Changing a minibinder against a MarR family regulator

The target is a transcriptional regulator of the MarR family from Methanobrevibacter sp., possibly a single domain of it.

Target sequence: MIDLNSGDERIPFTPVALYIDYISIQYTKYLKDNYPEITPRDFTYLSTIHHNPGLTQRELSEILFVSEANVAQIIKRLEKNELVHRGSDENNKSKKILNVTDKAKLIISSLLKEMYEFDSKFFEDYSDEEAEKFKKMIHAYYDWANLFVNFK

Starting binder, 70 residues: SKALLIMNRMIILLIDVVPEHPDFTLDEALEQVKKEIKKDPVFDKYTKEDIQKGYEKLARDPDPLFKFLQ

Here is the predicted structure of the unmutated complex.
Amino acid sequence: MIDLNSGDERIPFTPVALYIDYISIQYTKYLKDNYPEITPRDFTYLSTIHHNPGLTQRELSEILFVSEANVAQIIKRLEKNELVHRGSDENNKSKKILNVTDKAKLIISSLLKEMYEFDSKFFEDYSDEEAEKFKKMIHAYYDWANLFVNFK
Amino acid sequence: SKALLIMNRMIILLIDVVPEHPDFTLDEALEQVKKEIKKDPVFDKYTKEDIQKGYEKLARDPDPLFKFLQ
Repeated sequence: MIDLNSGDERIPFTPVALYIDYISIQYTKYLKDNYPEITPRDFTYLSTIHHNPGLTQRELSEILFVSEANVAQIIKRLEKNELVHRGSDENNKSKKILNVTDKAKLIISSLLKEMYEFDSKFFEDYSDEEAEKFKKMIHAYYDWANLFVNFK
Repeated sequence: SKALLIMNRMIILLIDVVPEHPDFTLDEALEQVKKEIKKDPVFDKYTKEDIQKGYEKLARDPDPLFKFLQ
């Protein structure tokens, strides 16, 4: 059993993935406490739609590796909460496309500002070189994990 | 980490500026951020040289962030 609250001597023996899992649990709690109307998964959906305006639900299911049925359920809830709206494509009336609302943009912007402030509080005690190295290594790990999961 | 902290604060300002000015180009948004810096007391603890270094860090590739904020 790995004890993530232990001192520095356990750092070389603790797998990186366990730190990431625990950080994700803490992030989930932060979202629930500060954005109670939105599940943590909703932020993933909203961010993905905002980066890709005009997505269909099928394309969203492909990007997120989630069934079309699950996507439809989540989009229906997001629509009810006025965070997403569905429209028709001008060139294909049967094609439903997704966009985030202004309400969702405000929530995304608020969270994004909190993320930059959180980073700044952490990096206050580190040099620019140390902070740059940390961000590069996290990005490299993300790239490797994405390749490992999707391209064996 | 002066440059990173300064850049992050400038990004926070940009996050507020872009939605308030939907017709701004990237250059216009960055100029508005410079005006907001003069009003923001967080920047009082930094020299003009430090602020310029933080801005240069932001300016390396700001376009993806700007498009996301639009």

The site is mostly helical. The binder's first helix lies along the target from Ser109 to Asp128, and its fourth helix ends near target His50 and His51. All structures and outcomes here are computed predictions, untested by experiment. Each step alters the current lead, the best design so far, and is compared with it.

Step 1. Per the model, arginine in place of Ala3, with leucine in place of Met10, probably enhances recognition of the target. Both sit in the first helix. Ala3 offers only a backbone hydrogen bond to target Asp128; arginine keeps it and adds salt bridges to Asp128 and Glu132. Nearby contacts shift, with binder Ser1 and Asn8 gaining hydrogen bonds to the target's backbone. Position 10 makes no steady contact either way, so charge pairing is the likelier cause, though it is not tested alone. Both replacements are carried forward.

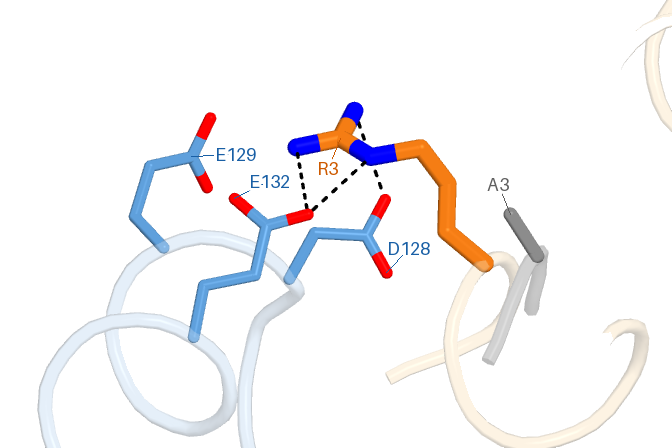
Arginine in place of Ala3 near target Asp128 and Glu132, with the old side chain gray, the new one orange and target residues blue. Only one of the repeated predictions is pictured each time, with dashes for its possible hydrogen bonds; a bond that most other predictions lack is treated as absent in the text.

Step 2. Tyrosine in place of Ser1, with alanine in place of Ile11: a probable large impairment. In the lead, Ser1 hydrogen-bonds to the backbone of target Phe123 and Tyr126 and to Asp128, while Ile11 rests against target Tyr116. The variant cannot be placed reliably on the target, so its contacts are unknown and neither replacement can be singled out.

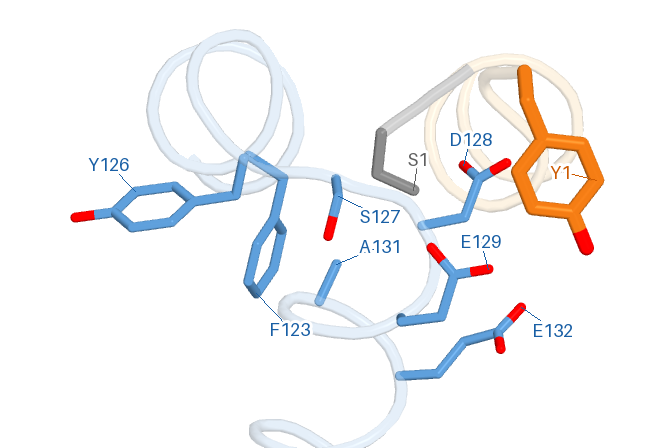
Tyrosine in place of Ser1, laid onto the earlier design's pose, near target Phe123, Tyr126 and Asp128.

Step 3. In silico, glycine in place of Ile15, with leucine in place of Phe68, should lower affinity. Ile15, in the first helix, nestles among target Ser109, Leu112, Lys113 and Tyr116. Glycine holds none of them steadily and tends to weaken helices. In the fourth helix, Leu68 keeps the phenylalanine's contacts with target His50, Ile108 and Leu112 but loses Ser47. Either change could contribute, and both are dropped.

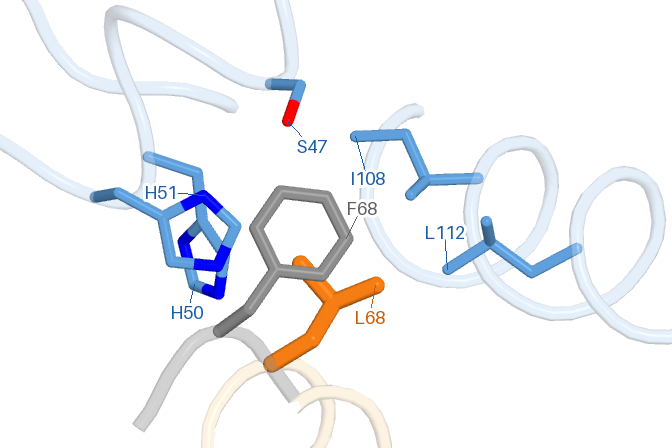
Leucine in place of Phe68, with target Ser47, His50, Ile108 and Leu112.

Step 4. Predicted affinity after tyrosine in place of Leu4 and glutamate in place of Asp16: essentially unchanged. Like leucine, Tyr4 touches target Phe123 and Lys135, and it also reaches Ala131 and Glu132. Glu16 preserves the salt bridge to target Lys113, while binder Gln70 loses its backbone hydrogen bond to Lys105. The broader contact brings no net gain, and the lead stays.

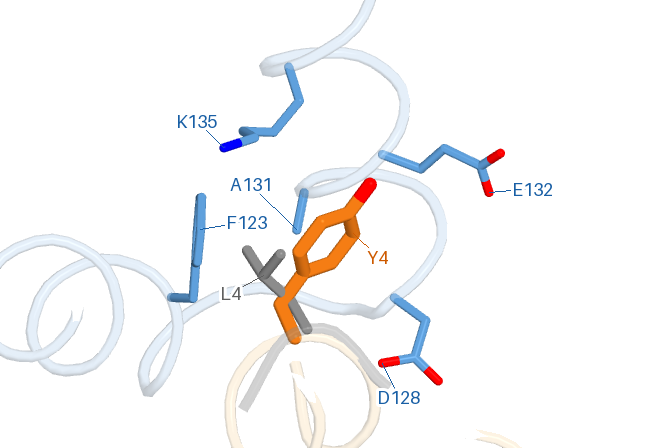
Tyrosine in place of Leu4, with target Phe123, Ala131, Glu132 and Lys135.

Step 5. With tyrosine in place of Leu5 and phenylalanine in place of Leu69, the binder is expected to lose affinity relative to the current lead. Leu5 lies against target Ser120, Phe123 and Glu124, whereas tyrosine retains only Ser120. Near the binder's far end, Phe69 turns a glancing contact into packing against target Ser109 and Leu112, but binder Ile15 loses Leu112. The rings may be displacing better-fitting aliphatic side chains. Neither is kept.

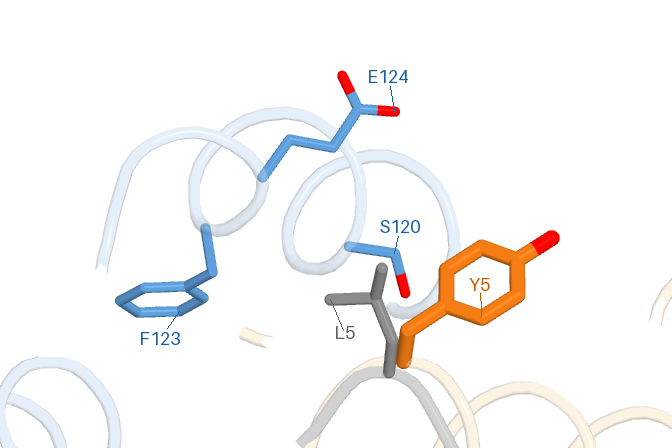
Tyrosine in place of Leu5, with target Ser120, Phe123 and Glu124.

Step 6. Per the model, leucine in place of Ile15, with arginine in place of Lys67, probably leaves recognition intact. Leucine still meets target Leu112, Lys113 and Tyr116, and its contact with Ser109 becomes a backbone hydrogen bond. Lys67 only grazes target His50, and arginine has no steady partner. A hydrophobic side chain of the same size seems acceptable at position 15, but the lead stands.

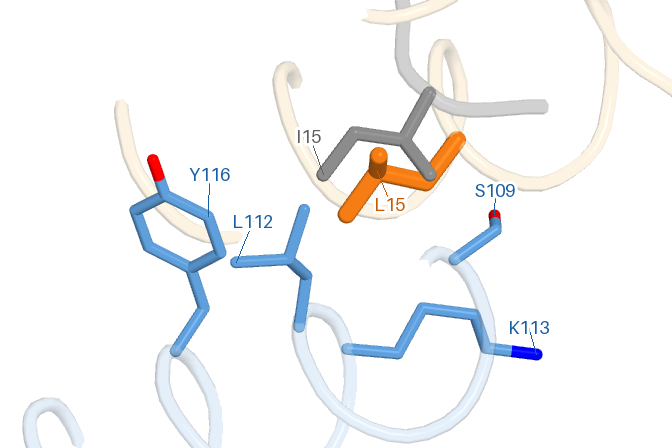
Leucine in place of Ile15, with target Ser109, Leu112, Lys113 and Tyr116.

Step 7. Aspartate in place of Arg3, with methionine in place of Leu69: a probable severe impairment. The salt bridges to target Asp128 and Glu132 vanish, and a negative charge now sits close to Asp128. Binder Ser1 also loses its hydrogen bonds to Phe123 and Asp128. Position 69 is marginal to the interface with either side chain, so repulsion at position 3 is the more plausible explanation. The pair is discarded.

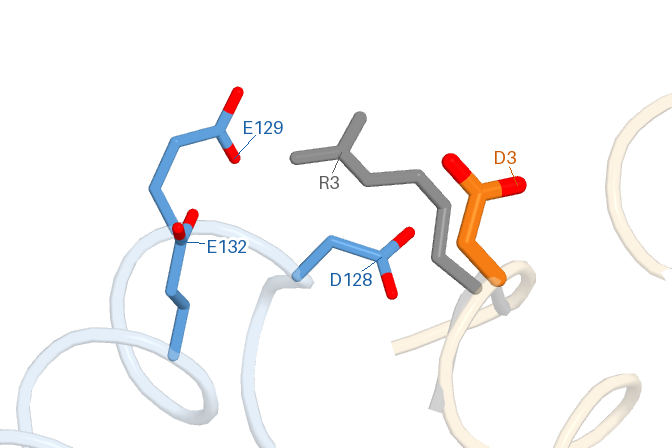
Aspartate in place of Arg3, near target Asp128 and Glu132.

Step 8. In silico, glutamine in place of Ile15 should sharply lower affinity. Glutamine only brushes target Ser109, Leu112, Lys113 and Tyr116, where isoleucine fits closely. This lone replacement shows that position 15 matters. A polar amide presumably suits a largely nonpolar patch poorly, which agrees with the tolerance of leucine.

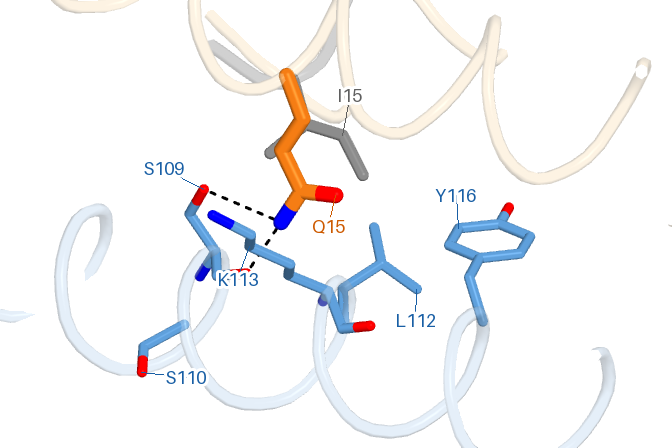
Glutamine in place of Ile15, with target Ser109, Leu112, Lys113 and Tyr116.

Step 9. Modelled affinity after histidine in place of Lys2 and isoleucine in place of Asn8: reduced. His2 keeps the backbone hydrogen bond to target Asp128. Asn8, in the first helix, hydrogen-bonds to target Ser120 and the backbone of Tyr116. Isoleucine touches both, and Asp119 too, but its side chain cannot form those bonds. Binder Ser1 also loses its bond to Phe123. Neither replacement is retained.

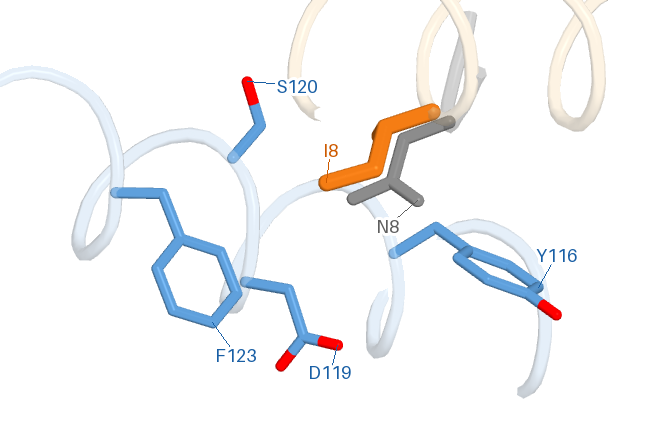
Isoleucine in place of Asn8 in the variant also carrying His2, with target Tyr116, Asp119 and Ser120.

Step 10. With only isoleucine in place of Asn8, the binder is predicted to lose affinity against the current lead. Again, hydrogen bonds give way to nonpolar contact, and a new salt bridge from binder Arg9 to target Glu117 does not compensate. This replacement is enough to cause a loss without His2, probably because covering polar target groups without bonding to them is costly.

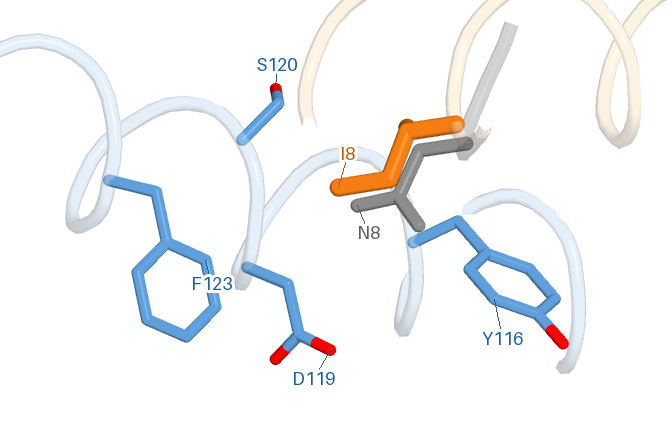
Isoleucine alone in place of Asn8, with target Tyr116, Asp119 and Ser120.

Step 11. Per the model, tyrosine in place of Ser1, by itself, probably impairs recognition greatly. Serine's hydrogen bonds to target Phe123, Tyr126 and Asp128 disappear, leaving the tyrosine in faint contact with Asp128. Binder Asn8 also loses its bond to the Tyr116 backbone. The ring may be too bulky for the chain's tip to tuck in, which could suffice to explain step 2.

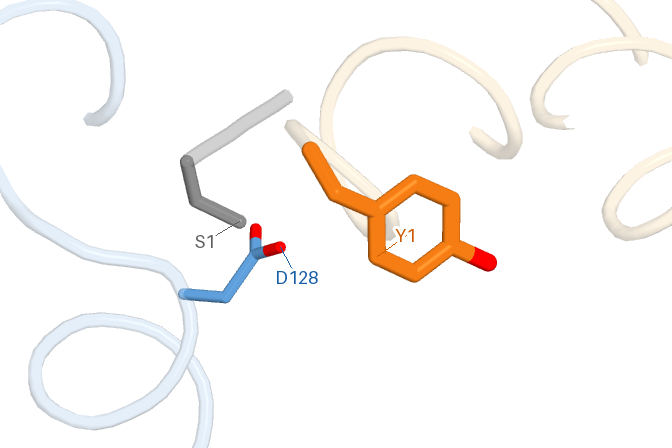
Tyrosine in place of Ser1 near target Asp128, with the old binder laid onto the new pose.

Step 12. Isoleucine in place of Leu4: a probable improvement. It keeps target Phe123 and Lys135 and adds Ala131 and Glu132, while binder Ser1 settles against Asp128. Tyrosine reached the same partners in step 4 without a gain, so contacts alone do not explain the result; isoleucine's compact, branched shape may fit better. This becomes the current lead.

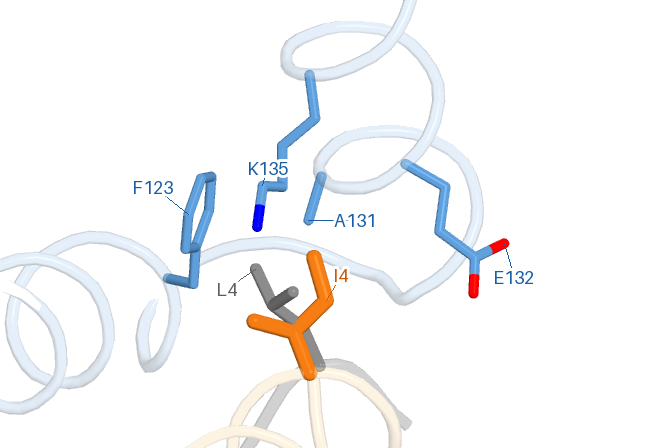
Isoleucine in place of Leu4, with target Phe123, Ala131, Glu132 and Lys135.

Step 13. In silico, valine in place of both Pro19 and Pro62 should raise affinity. Pro19, late in the first helix, has no steady target partner, whereas Val19 makes hydrophobic contact with target Leu106. Position 62, in the fourth helix, stays off the interface. Removing prolines might also steady the helices, so the credit cannot be divided. Both valines are carried forward.

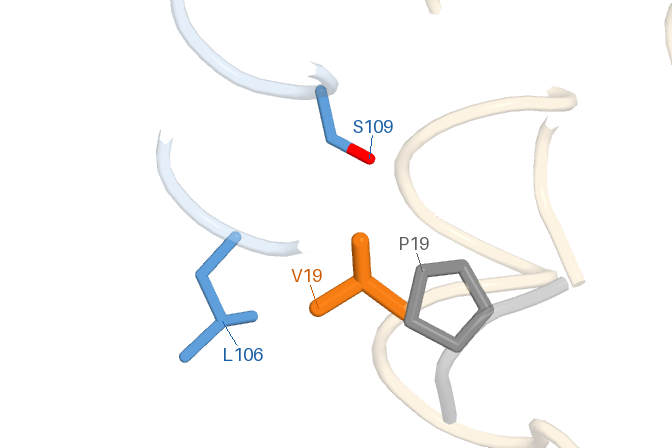
Valine in place of Pro19, with target Leu106 and Ser109.

Step 14. Predicted affinity after phenylalanine in place of Ser1 and tyrosine in place of Ile15: greatly reduced. No dependable bound structure emerges, so no new contacts can be read. Rings now occupy both the hydrogen-bonded tip and the spot beside target Leu112 and Tyr116. Step 11 makes position 1 a suspect, leaving the effect of Tyr15 unknown. The lead is retained.

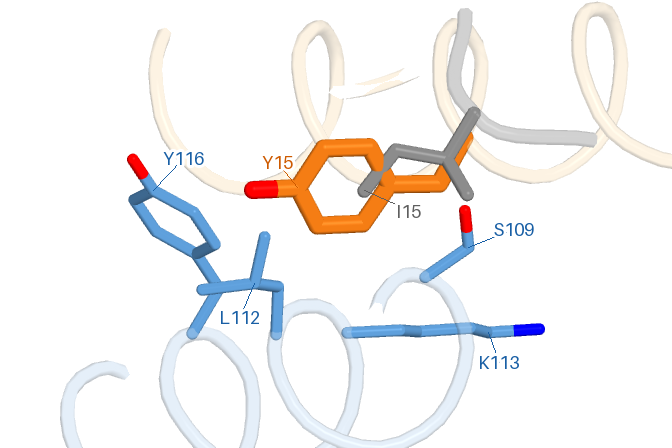
Tyrosine in place of Ile15, with target Ser109, Leu112, Lys113 and Tyr116.

Step 15. With leucine in place of Ile12 and threonine in place of Ile15, the binder is expected to lose much affinity relative to the current lead. Ile12 spans target Lys113, Tyr116 and Glu117, and leucine lets go of Tyr116. The smaller, more polar Thr15 keeps Ser109 and Lys113 but loses Leu112 and Tyr116. Together they probably leave this hydrophobic patch poorly covered, and both are dropped.

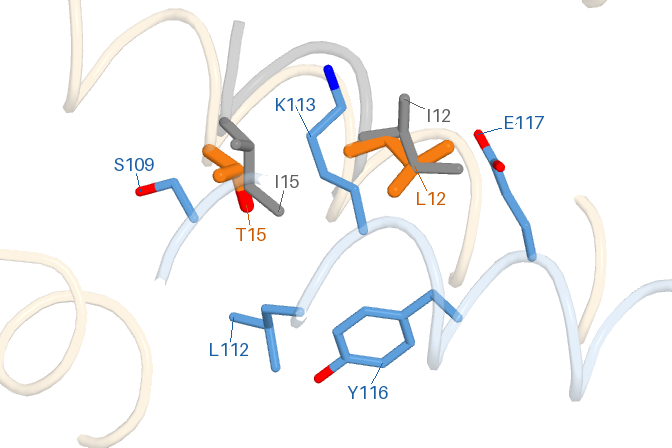
Threonine in place of Ile15 and leucine in place of Ile12, with target Leu112, Lys113, Tyr116 and Glu117.

Step 16. Per the model, tyrosine in place of Ile12, with alanine in place of Ile15, probably impairs recognition severely. Tyr12 touches target Lys113 and Glu117 but misses Tyr116, and Ala15 reaches only Lys113. A larger side chain at one position apparently fails to make up for a smaller one a helical turn away. The lead stays.

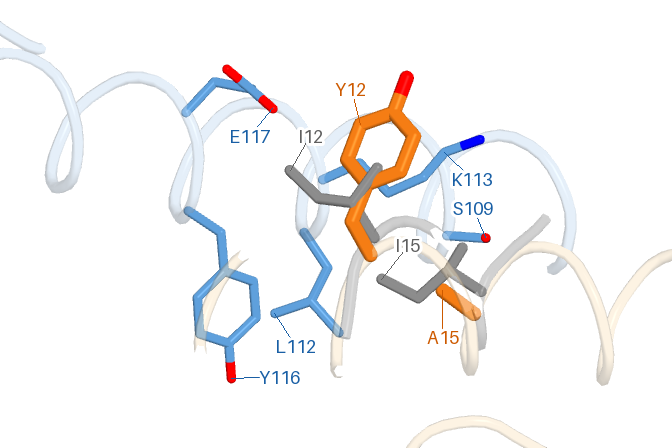
Alanine in place of Ile15 and tyrosine in place of Ile12, with target Leu112, Lys113, Tyr116 and Glu117.

Step 17. Methionine in place of Asp16: a probable impairment. Aspartate forms a salt bridge with target Lys113, which uncharged methionine merely skims, and binder Asn8 loses its bond to the Tyr116 backbone. Since glutamate was tolerated in step 4, negative charge is probably what counts here. The replacement is not kept.

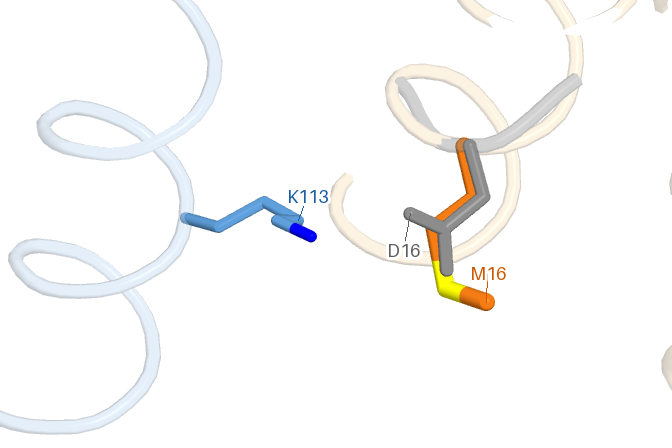
Methionine in place of Asp16, beside target Lys113.

The best design overall comes from step 13 and carries Arg3, Ile4, Leu10, Val19 and Val62. It is predicted to bind far better than the starting binder, and its interface is modelled with confidence.

Final sequence: SKRILIMNRLIILLIDVVVEHPDFTLDEALEQVKKEIKKDPVFDKYTKEDIQKGYEKLARDVDPLFKFLQ

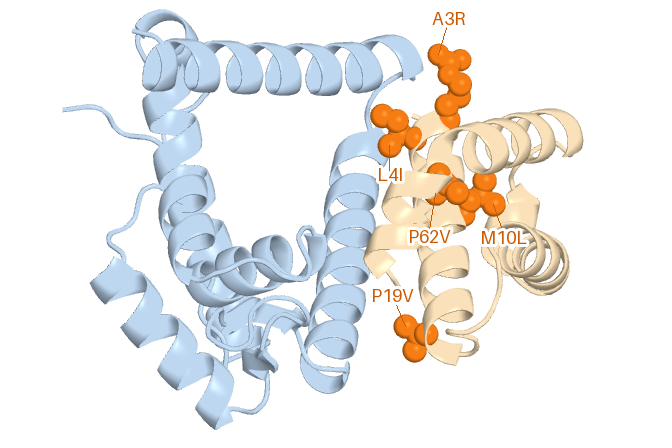
The whole final complex, with the target pale blue, the binder pale orange and side chains that differ from the start as orange spheres.

For this target, the predictions favor an interface carried mainly by the binder's first helix. Its tip suits a small, hydrogen-bonding serine at position 1 and an arginine at position 3, facing target Asp128 and Glu132. Around target Phe123, isoleucine at 4 and leucine at 5 do best among those tried. Position 8 needs a polar side chain such as asparagine to bond with target Ser120 and the Tyr116 backbone. Binder Ile11, Ile12 and Ile15 cover target Tyr116, with position 15 calling for isoleucine or leucine. An acidic residue at 16 pairs with target Lys113. Val19 against target Leu106 and Phe68 beside target His50 extend the interface, though neither is tested alone.

The predictions argue against rings at position 1, negative charge at 3, a nonpolar side chain at 8, small or polar residues at 15, and loss of the charge at 16.